User: The target is a rhodanese domain-containing protein from Alphaproteobacteria, possibly just one domain of it. Where does my minibinder sit on it?

Target: MDCVWLNSNLHNANVRIFDCSTFLNYTDDHPTKPYDVVSGFSEYKKAHIPNSAFLDLQNSFSKKGSAYSFTLPELTELAVAFQHEGVGNNCHVILYSRNGIQWATRFWWMLYVVGYKKVSILNGGFQEWLNLGLQQRLK

Starting binder: EIRLKTSQEARDFMIAQLGDEGGPKEIQKLPIPDGMSLEEIREILVERNPEAAEPFDELLEQLR

Modelled complex:
Amino acid sequence: MDCVWLNSNLHNANVRIFDCSTFLNYTDDHPTKPYDVVSGFSEYKKAHIPNSAFLDLQNSFSKKGSAYSFTLPELTELAVAFQHEGVGNNCHVILYSRNGIQWATRFWWMLYVVGYKKVSILNGGFQEWLNLGLQQRLK
Amino acid sequence: EIRLKTSQEARDFMIAQLGDEGGPKEIQKLPIPDGMSLEEIREILVERNPEAAEPFDELLEQLR
């Protein structure tokens, strides 16, 4: 899905836009992984695509109490988490990230697993949105 | 076609798709070249999670 198309559809009630960004801070002190997981929410608050919401992979879309990061929660719980964010009603979900495509593709895969297939990745992510000088929401 | 410029970007991609259960310390040790495409990364992902093959192929088709 192209940024120009999305910019023309920011007020389309059948489009739901999500910032999927997570940041890895590499360390040597974790027992199972070489990094700390940093939520992208603080960057989302500084600037985001208008009418986009934030999906917090570790804190809202991962198994609670796990010693591991990004553990897939039980699928019923995952589906409920997406419904809480407004995924459903045959809307077209648009996923983007600010620091690499992998965070958008992770959520694409999680949506696929719960059976929601009306999903597109934003080409070039937030960086391309900025490169084209398209509008941002600051909050 | 999407290519990841550095080996670390490819490892970050695999870590995000597989999570910690995919062995992120082992992924950091893999001999990954710079400039890998998502199509090339597919082989590594599917080997570690065979259930990912169908959804990942559908994703690659969308990104073409």

Reply: It covers a helical patch that includes target I101, T105, W108 and W109, along with nearby strands and loops bearing Y26, Y35 and S69. Binder helix 1 spans both areas, the following loop and helix 2 meet the target's loops, and helix 4 lies along W108, W109 and Y112. All structures and outcomes here are computed predictions, with no binding measured.

User: Call the best design so far the template. I only have budget for mutants predicted to improve binding. Does F13I with Q28V qualify?

Reply: It doesn't; predicted binding drops sharply. In the template, binder F13 rests on target I101, Q102 and T105, and binder Q28 on target Y26 and P34. The mutant has no reliable placement. Isoleucine may fill the ring's space poorly, but either change could be responsible.

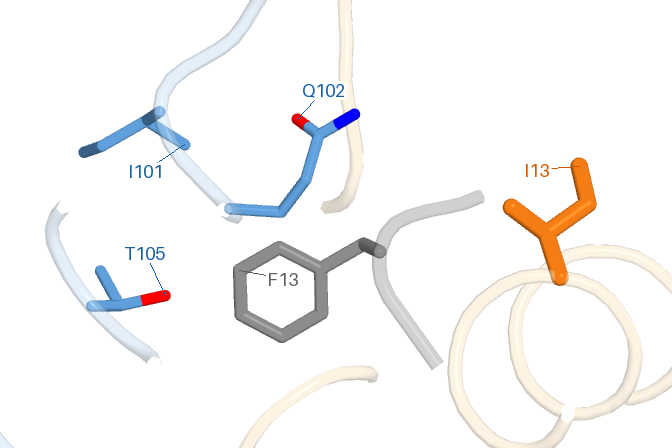
F13I overlaid on the template's pose by target I101, Q102 and T105, with the old side chain gray, the new one orange and target residues blue. In every panel, a dashed line is a polar contact in that particular model; only those that persist from model to model count as bonds in the text.

User: Would E58P with L63F be a gain or a loss?

Reply: A predicted loss. Binder P58 still meets target W108 and Y112, while F63 keeps target I121 and trades I101 for W108. Binder Q62 loses its hydrogen bonds to the target backbone, perhaps because proline or the larger ring disturbs helix 4.

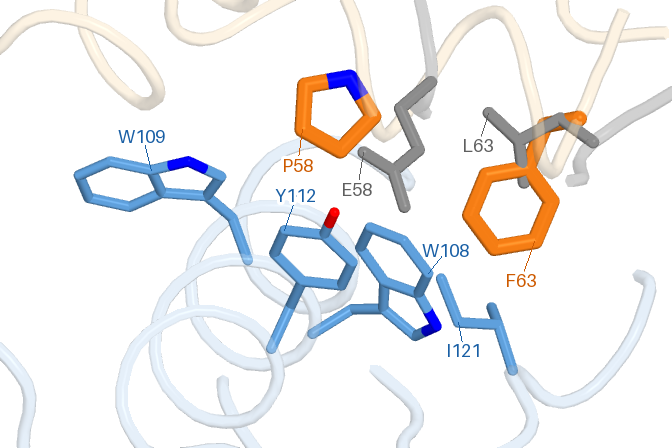
E58P and L63F near target W108, Y112 and I121, with the template overlaid on the new pose.

User: Would Q17D with D20S be a stronger or a weaker candidate?

Reply: Much weaker, the prediction suggests. Binder Q17 hydrogen-bonds to target Q102, T105 and R106, and binder D20 to target Y35 and S69. The mutant sits differently, with D17 only grazing target F70 and T71 and S20 making no lasting contact. The shorter side chains probably cannot sustain that network.

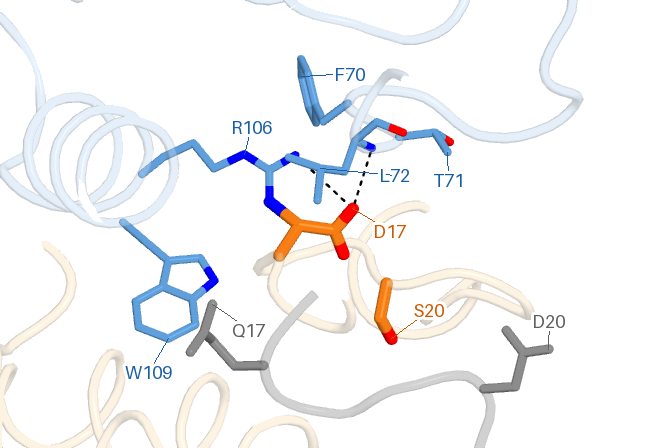
Q17D and D20S with target F70, T71 and R106, the template overlaid on the new pose.

User: Does E58D with L59T reduce predicted affinity?

Reply: Yes, greatly. Binder D58 keeps target W108 but lets go of Y112. T59 touches target T105 and W108 as leucine does, though a small polar residue likely covers them less well.

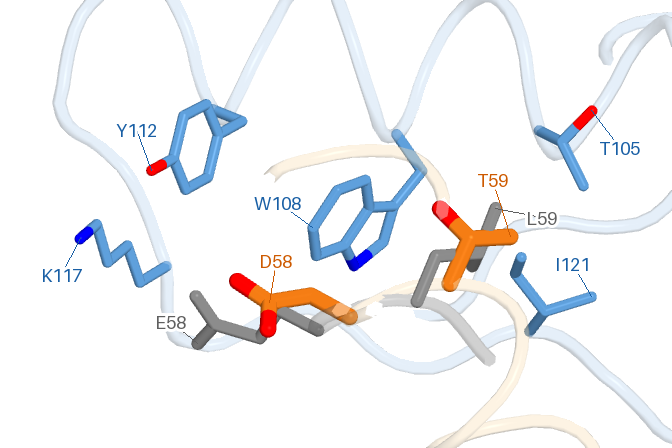
L59T and E58D beside target T105, W108 and Y112.

User: Where does I2R with A16S stand relative to the template?

Reply: Far behind in the prediction, with no dependable pose. Binder I2 only brushes target I101, whereas A16 nestles against target Q102 and W103. A hydroxyl may be unwelcome in that snug spot, though the arginine could also matter.

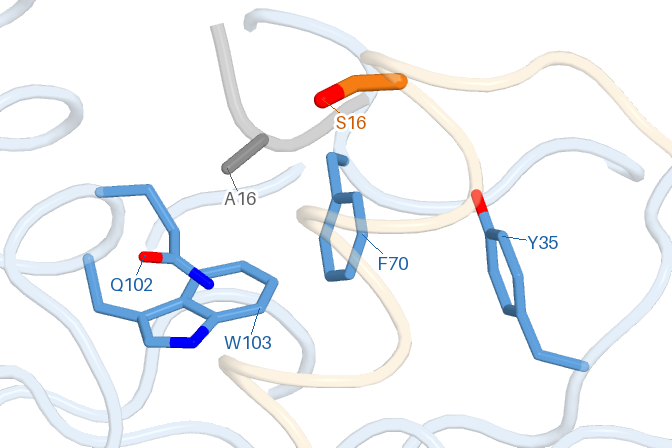
A16S overlaid on the template's pose near target Q102 and W103.

User: Does A16F with E58M qualify for my budget?

Reply: It doesn't; modelled binding falls steeply. Binder F16 adds contact with target F70, and M58 retains target W108 and Y112. But the binder shifts, and helix 1 loses contacts with target Y26, Y35 and I101, suggesting that the ring pushes it aside.

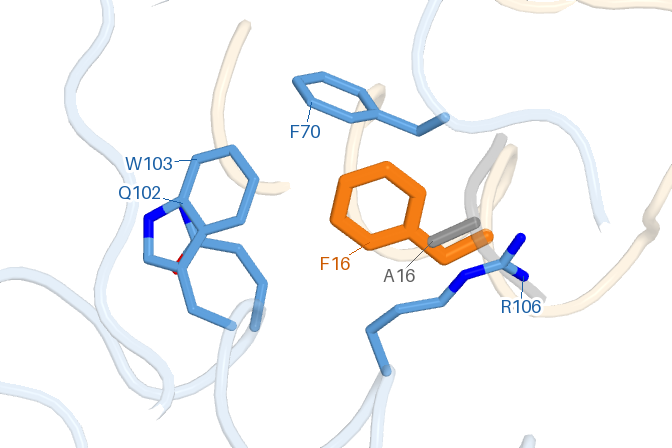
A16F among target F70, Q102, W103 and R106, with the template overlaid on the new pose.

User: Would I15N with K25M be a gain or a loss?

Reply: Neither one, as predicted, so the template stays. Binder N15 remains against target Y35 and adds a hydrogen bond to Y26. M25 gives up lysine's bond to the target H30 backbone but still lies along that loop. The effects may be small or may cancel.

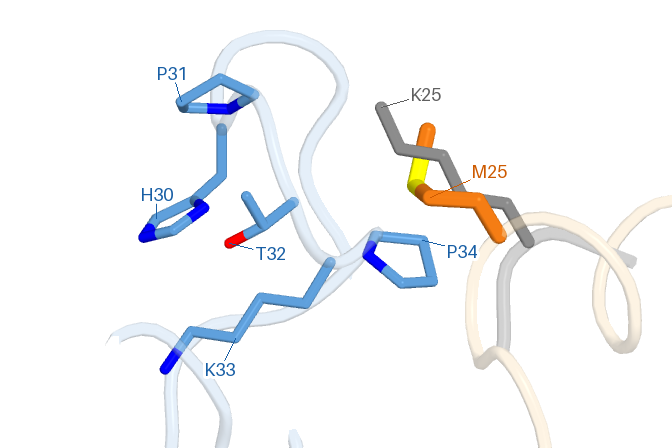
K25M beside the target loop from H30 to P34.

User: Would K25E alone be stronger or weaker?

Reply: Neither; it is predicted to be about equivalent. Binder E25 touches target P34 in place of H30, T32 and K33, so lysine's contacts seem dispensable.

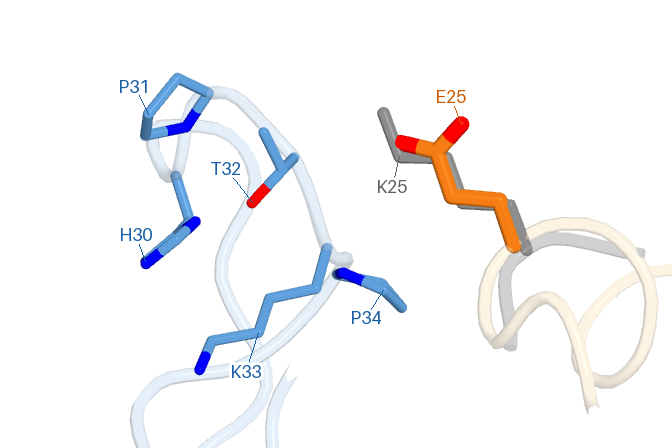
K25E with target H30, T32, K33 and P34.

User: Does P55K with L59Y reduce expected affinity?

Reply: Yes, severely. Binder P55 sits against target W109 and Y112, and L59 against target T105 and W108. The mutant cannot be placed reliably, so crowding by the larger side chains is only a guess.

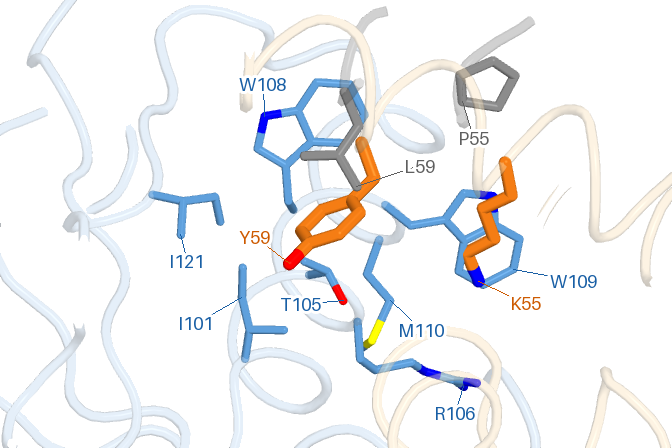
L59Y and P55K overlaid on the template's pose near target T105, W108 and W109.

User: Where does F13Q with D20Y stand?

Reply: Far behind the template, as modelled, and without a trustworthy pose. It removes both the binder's ring against target I101 and its aspartate beside target Y35 and S69. Either loss could be costly.

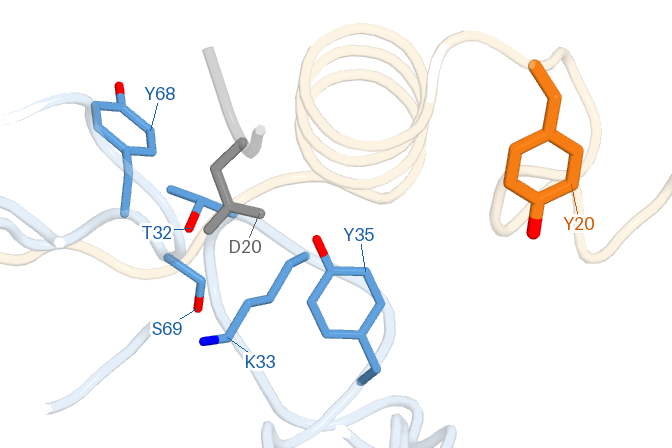
D20Y overlaid on the template's pose near target K33, Y35 and S69.

User: Does A16D with E21L earn a place in the budget?

Reply: No; predicted binding goes far down, and no convincing pose emerges. Binder E21 only skims target Y68 and T71, so the likelier cause is a charge forced into alanine's place against target Q102 and W103.

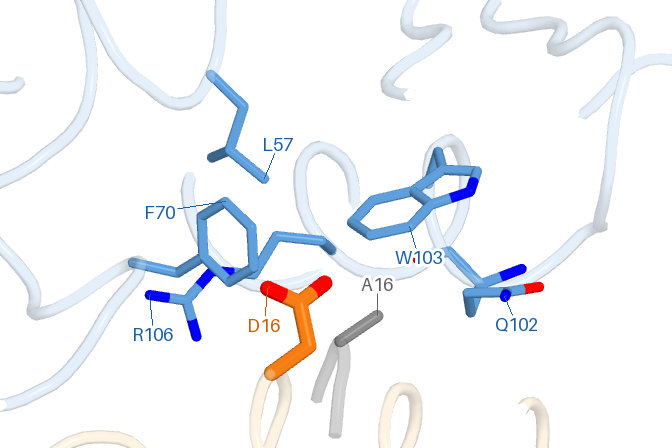
A16D with target F70, Q102, W103 and R106.

User: Is D12T with P55N a gain or a loss?

Reply: A large predicted loss. Binder T12 still hydrogen-bonds to target Y26, though it no longer lies against it, and N55 keeps target W109 and Y112. Binder F13 loses target T105. These modest differences don't explain so large a drop.

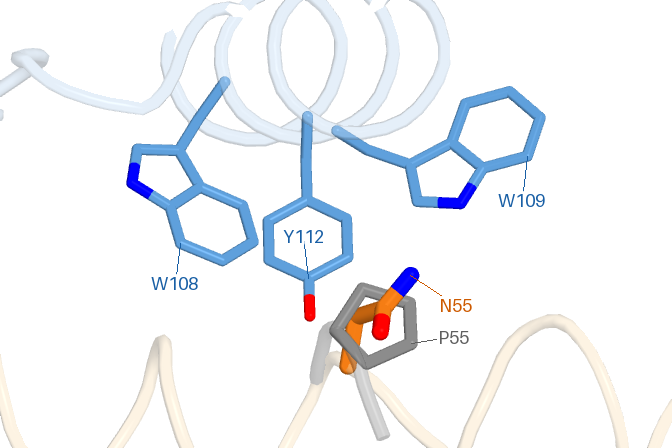
P55N beside target W108, W109 and Y112.

User: Would D20N with K25R be a stronger or a weaker candidate?

Reply: Stronger, by prediction, and it becomes the template. Binder N20 gives up the hydrogen bonds to target Y35 and S69 and touches T71 instead. R25 keeps the bond to the target H30 backbone and moves against P34. Arginine's broad, hydrogen-donating tip may suit that loop, but neither change is tested alone.

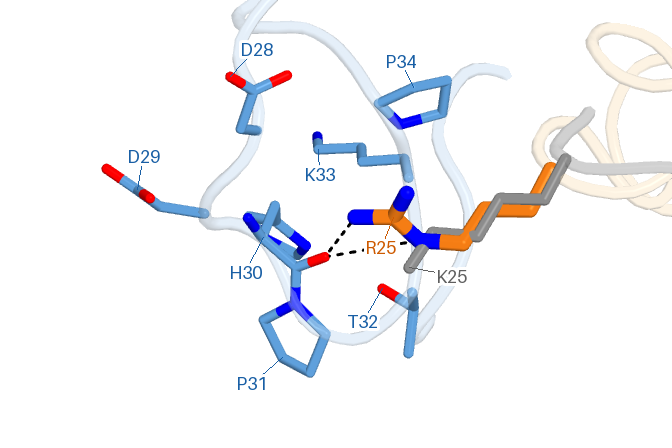
K25R along the target loop from D28 to P34.

User: Does Q8N with L59Q reduce predicted affinity?

Reply: Yes, by a lot. The shorter binder N8 loses glutamine's hydrogen bond to target Y26. Q59 adds a bond to the target T105 backbone, but puts a polar amide against W108, where leucine probably fits better.

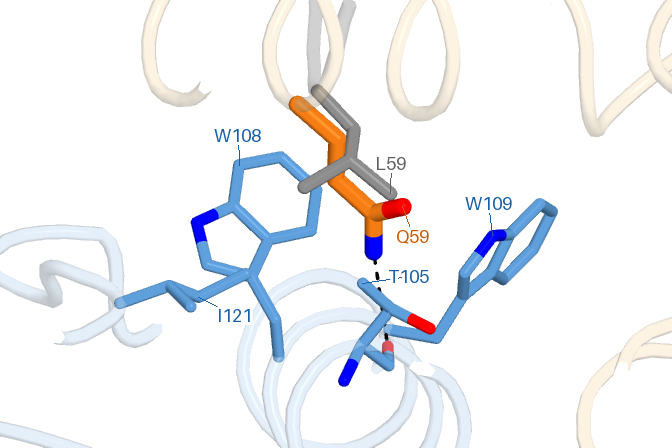
L59Q beside target T105, W108 and W109.

User: Where does A52K stand relative to the template?

Reply: Ahead in predicted binding, so it is carried forward with N20 and R25. Binder A52 has no persistent target contact, whereas lysine reaches target W109, plausibly laying its long chain on the aromatic ring. Hydrogen bonds from binder A16 and Q17 also rearrange, toward target Q102 and R106. This single change can take the credit.

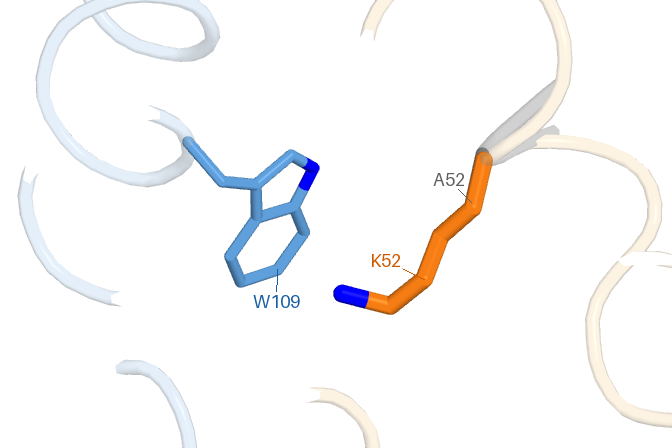
A52K beside target W109.

User: Does R25I with L59Q qualify for the budget?

Reply: It doesn't; computed binding goes down. Binder I25 stays against the loop but cannot make arginine's bonds to the backbone of target H30 and P31. Q59 again bonds to target T105, while binder E58 loses target Y112. The added bond apparently does not cover the losses.

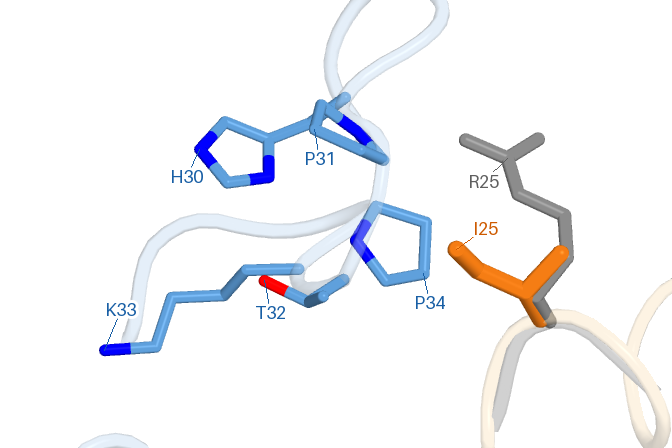
R25I with target H30, P31, T32 and P34.

User: Would Q17F with P55M be a gain or a loss?

Reply: A large loss, as modelled. Binder F17 reaches target W109, and M55 adds target W108 to proline's contacts. However, glutamine's hydrogen bonds to target Q102, T105 and R106 vanish, and extra nonpolar contact seems a poor substitute.

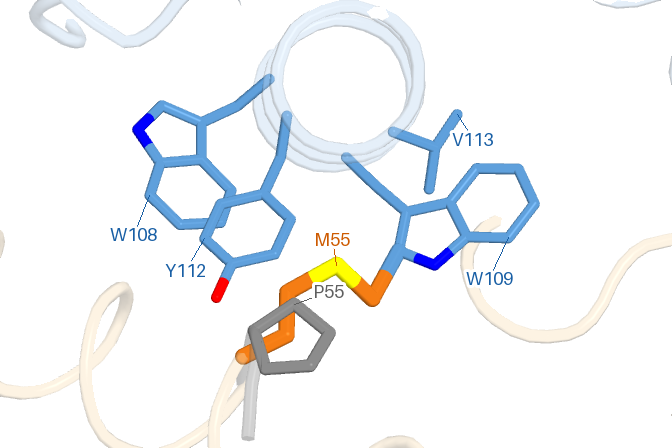
P55M beside target W108, W109 and Y112.

User: Would M14I with N20D be stronger or weaker?

Reply: Stronger, the prediction indicates, making it the new template. Binder N20 only leans on target Y68, while the restored aspartate forms a salt bridge with target K33 and hydrogen bonds with Y35 and S69. That is the likelier source of the gain, since binder position 14 has no stable target contact before or after, but an indirect effect of I14 remains possible.

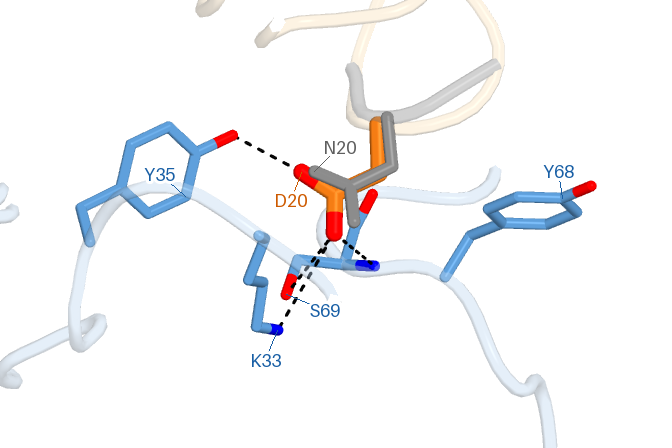
N20D among target K33, Y35, Y68 and S69.

User: Which design is best overall?

Reply: The one carrying M14I, K25R and A52K, with position 20 back to aspartate. It is predicted to bind far better than the start, with a confidently modelled interface.

Final binder: EIRLKTSQEARDFIIAQLGDEGGPREIQKLPIPDGMSLEEIREILVERNPEKAEPFDELLEQLR

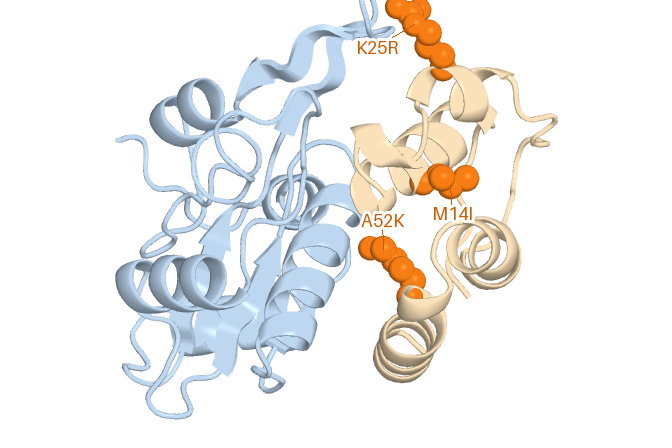
The whole final complex, with the target pale blue, the binder pale orange and side chains that differ from the start as orange spheres.

User: What does this target want from a binder?

Reply: The predictions favor a close-fitting helix 1, with aromatic F13 against target I101 and T105, small A16 against target Q102 and W103, and Q17 hydrogen-bonding into that same helix. Polar binder Q8 and D12 hold target Y26. At the loops, they favor aspartate at binder position 20 for target K33, Y35 and S69. Position 25 is more tolerant, with arginine bonding to the target backbone in the best design.

On helix 4, they favor covering target W108, W109 and Y112 with compact P55, nonpolar L59 and the long side chains of K52 and E58, while binder Q62 bonds to the target backbone.

They argue against bulk or polarity at binder position 16, polar replacements at 59, and giving up F13, Q17 or P55. Those warnings come from paired changes, so they are less certain than the predicted benefit of K52.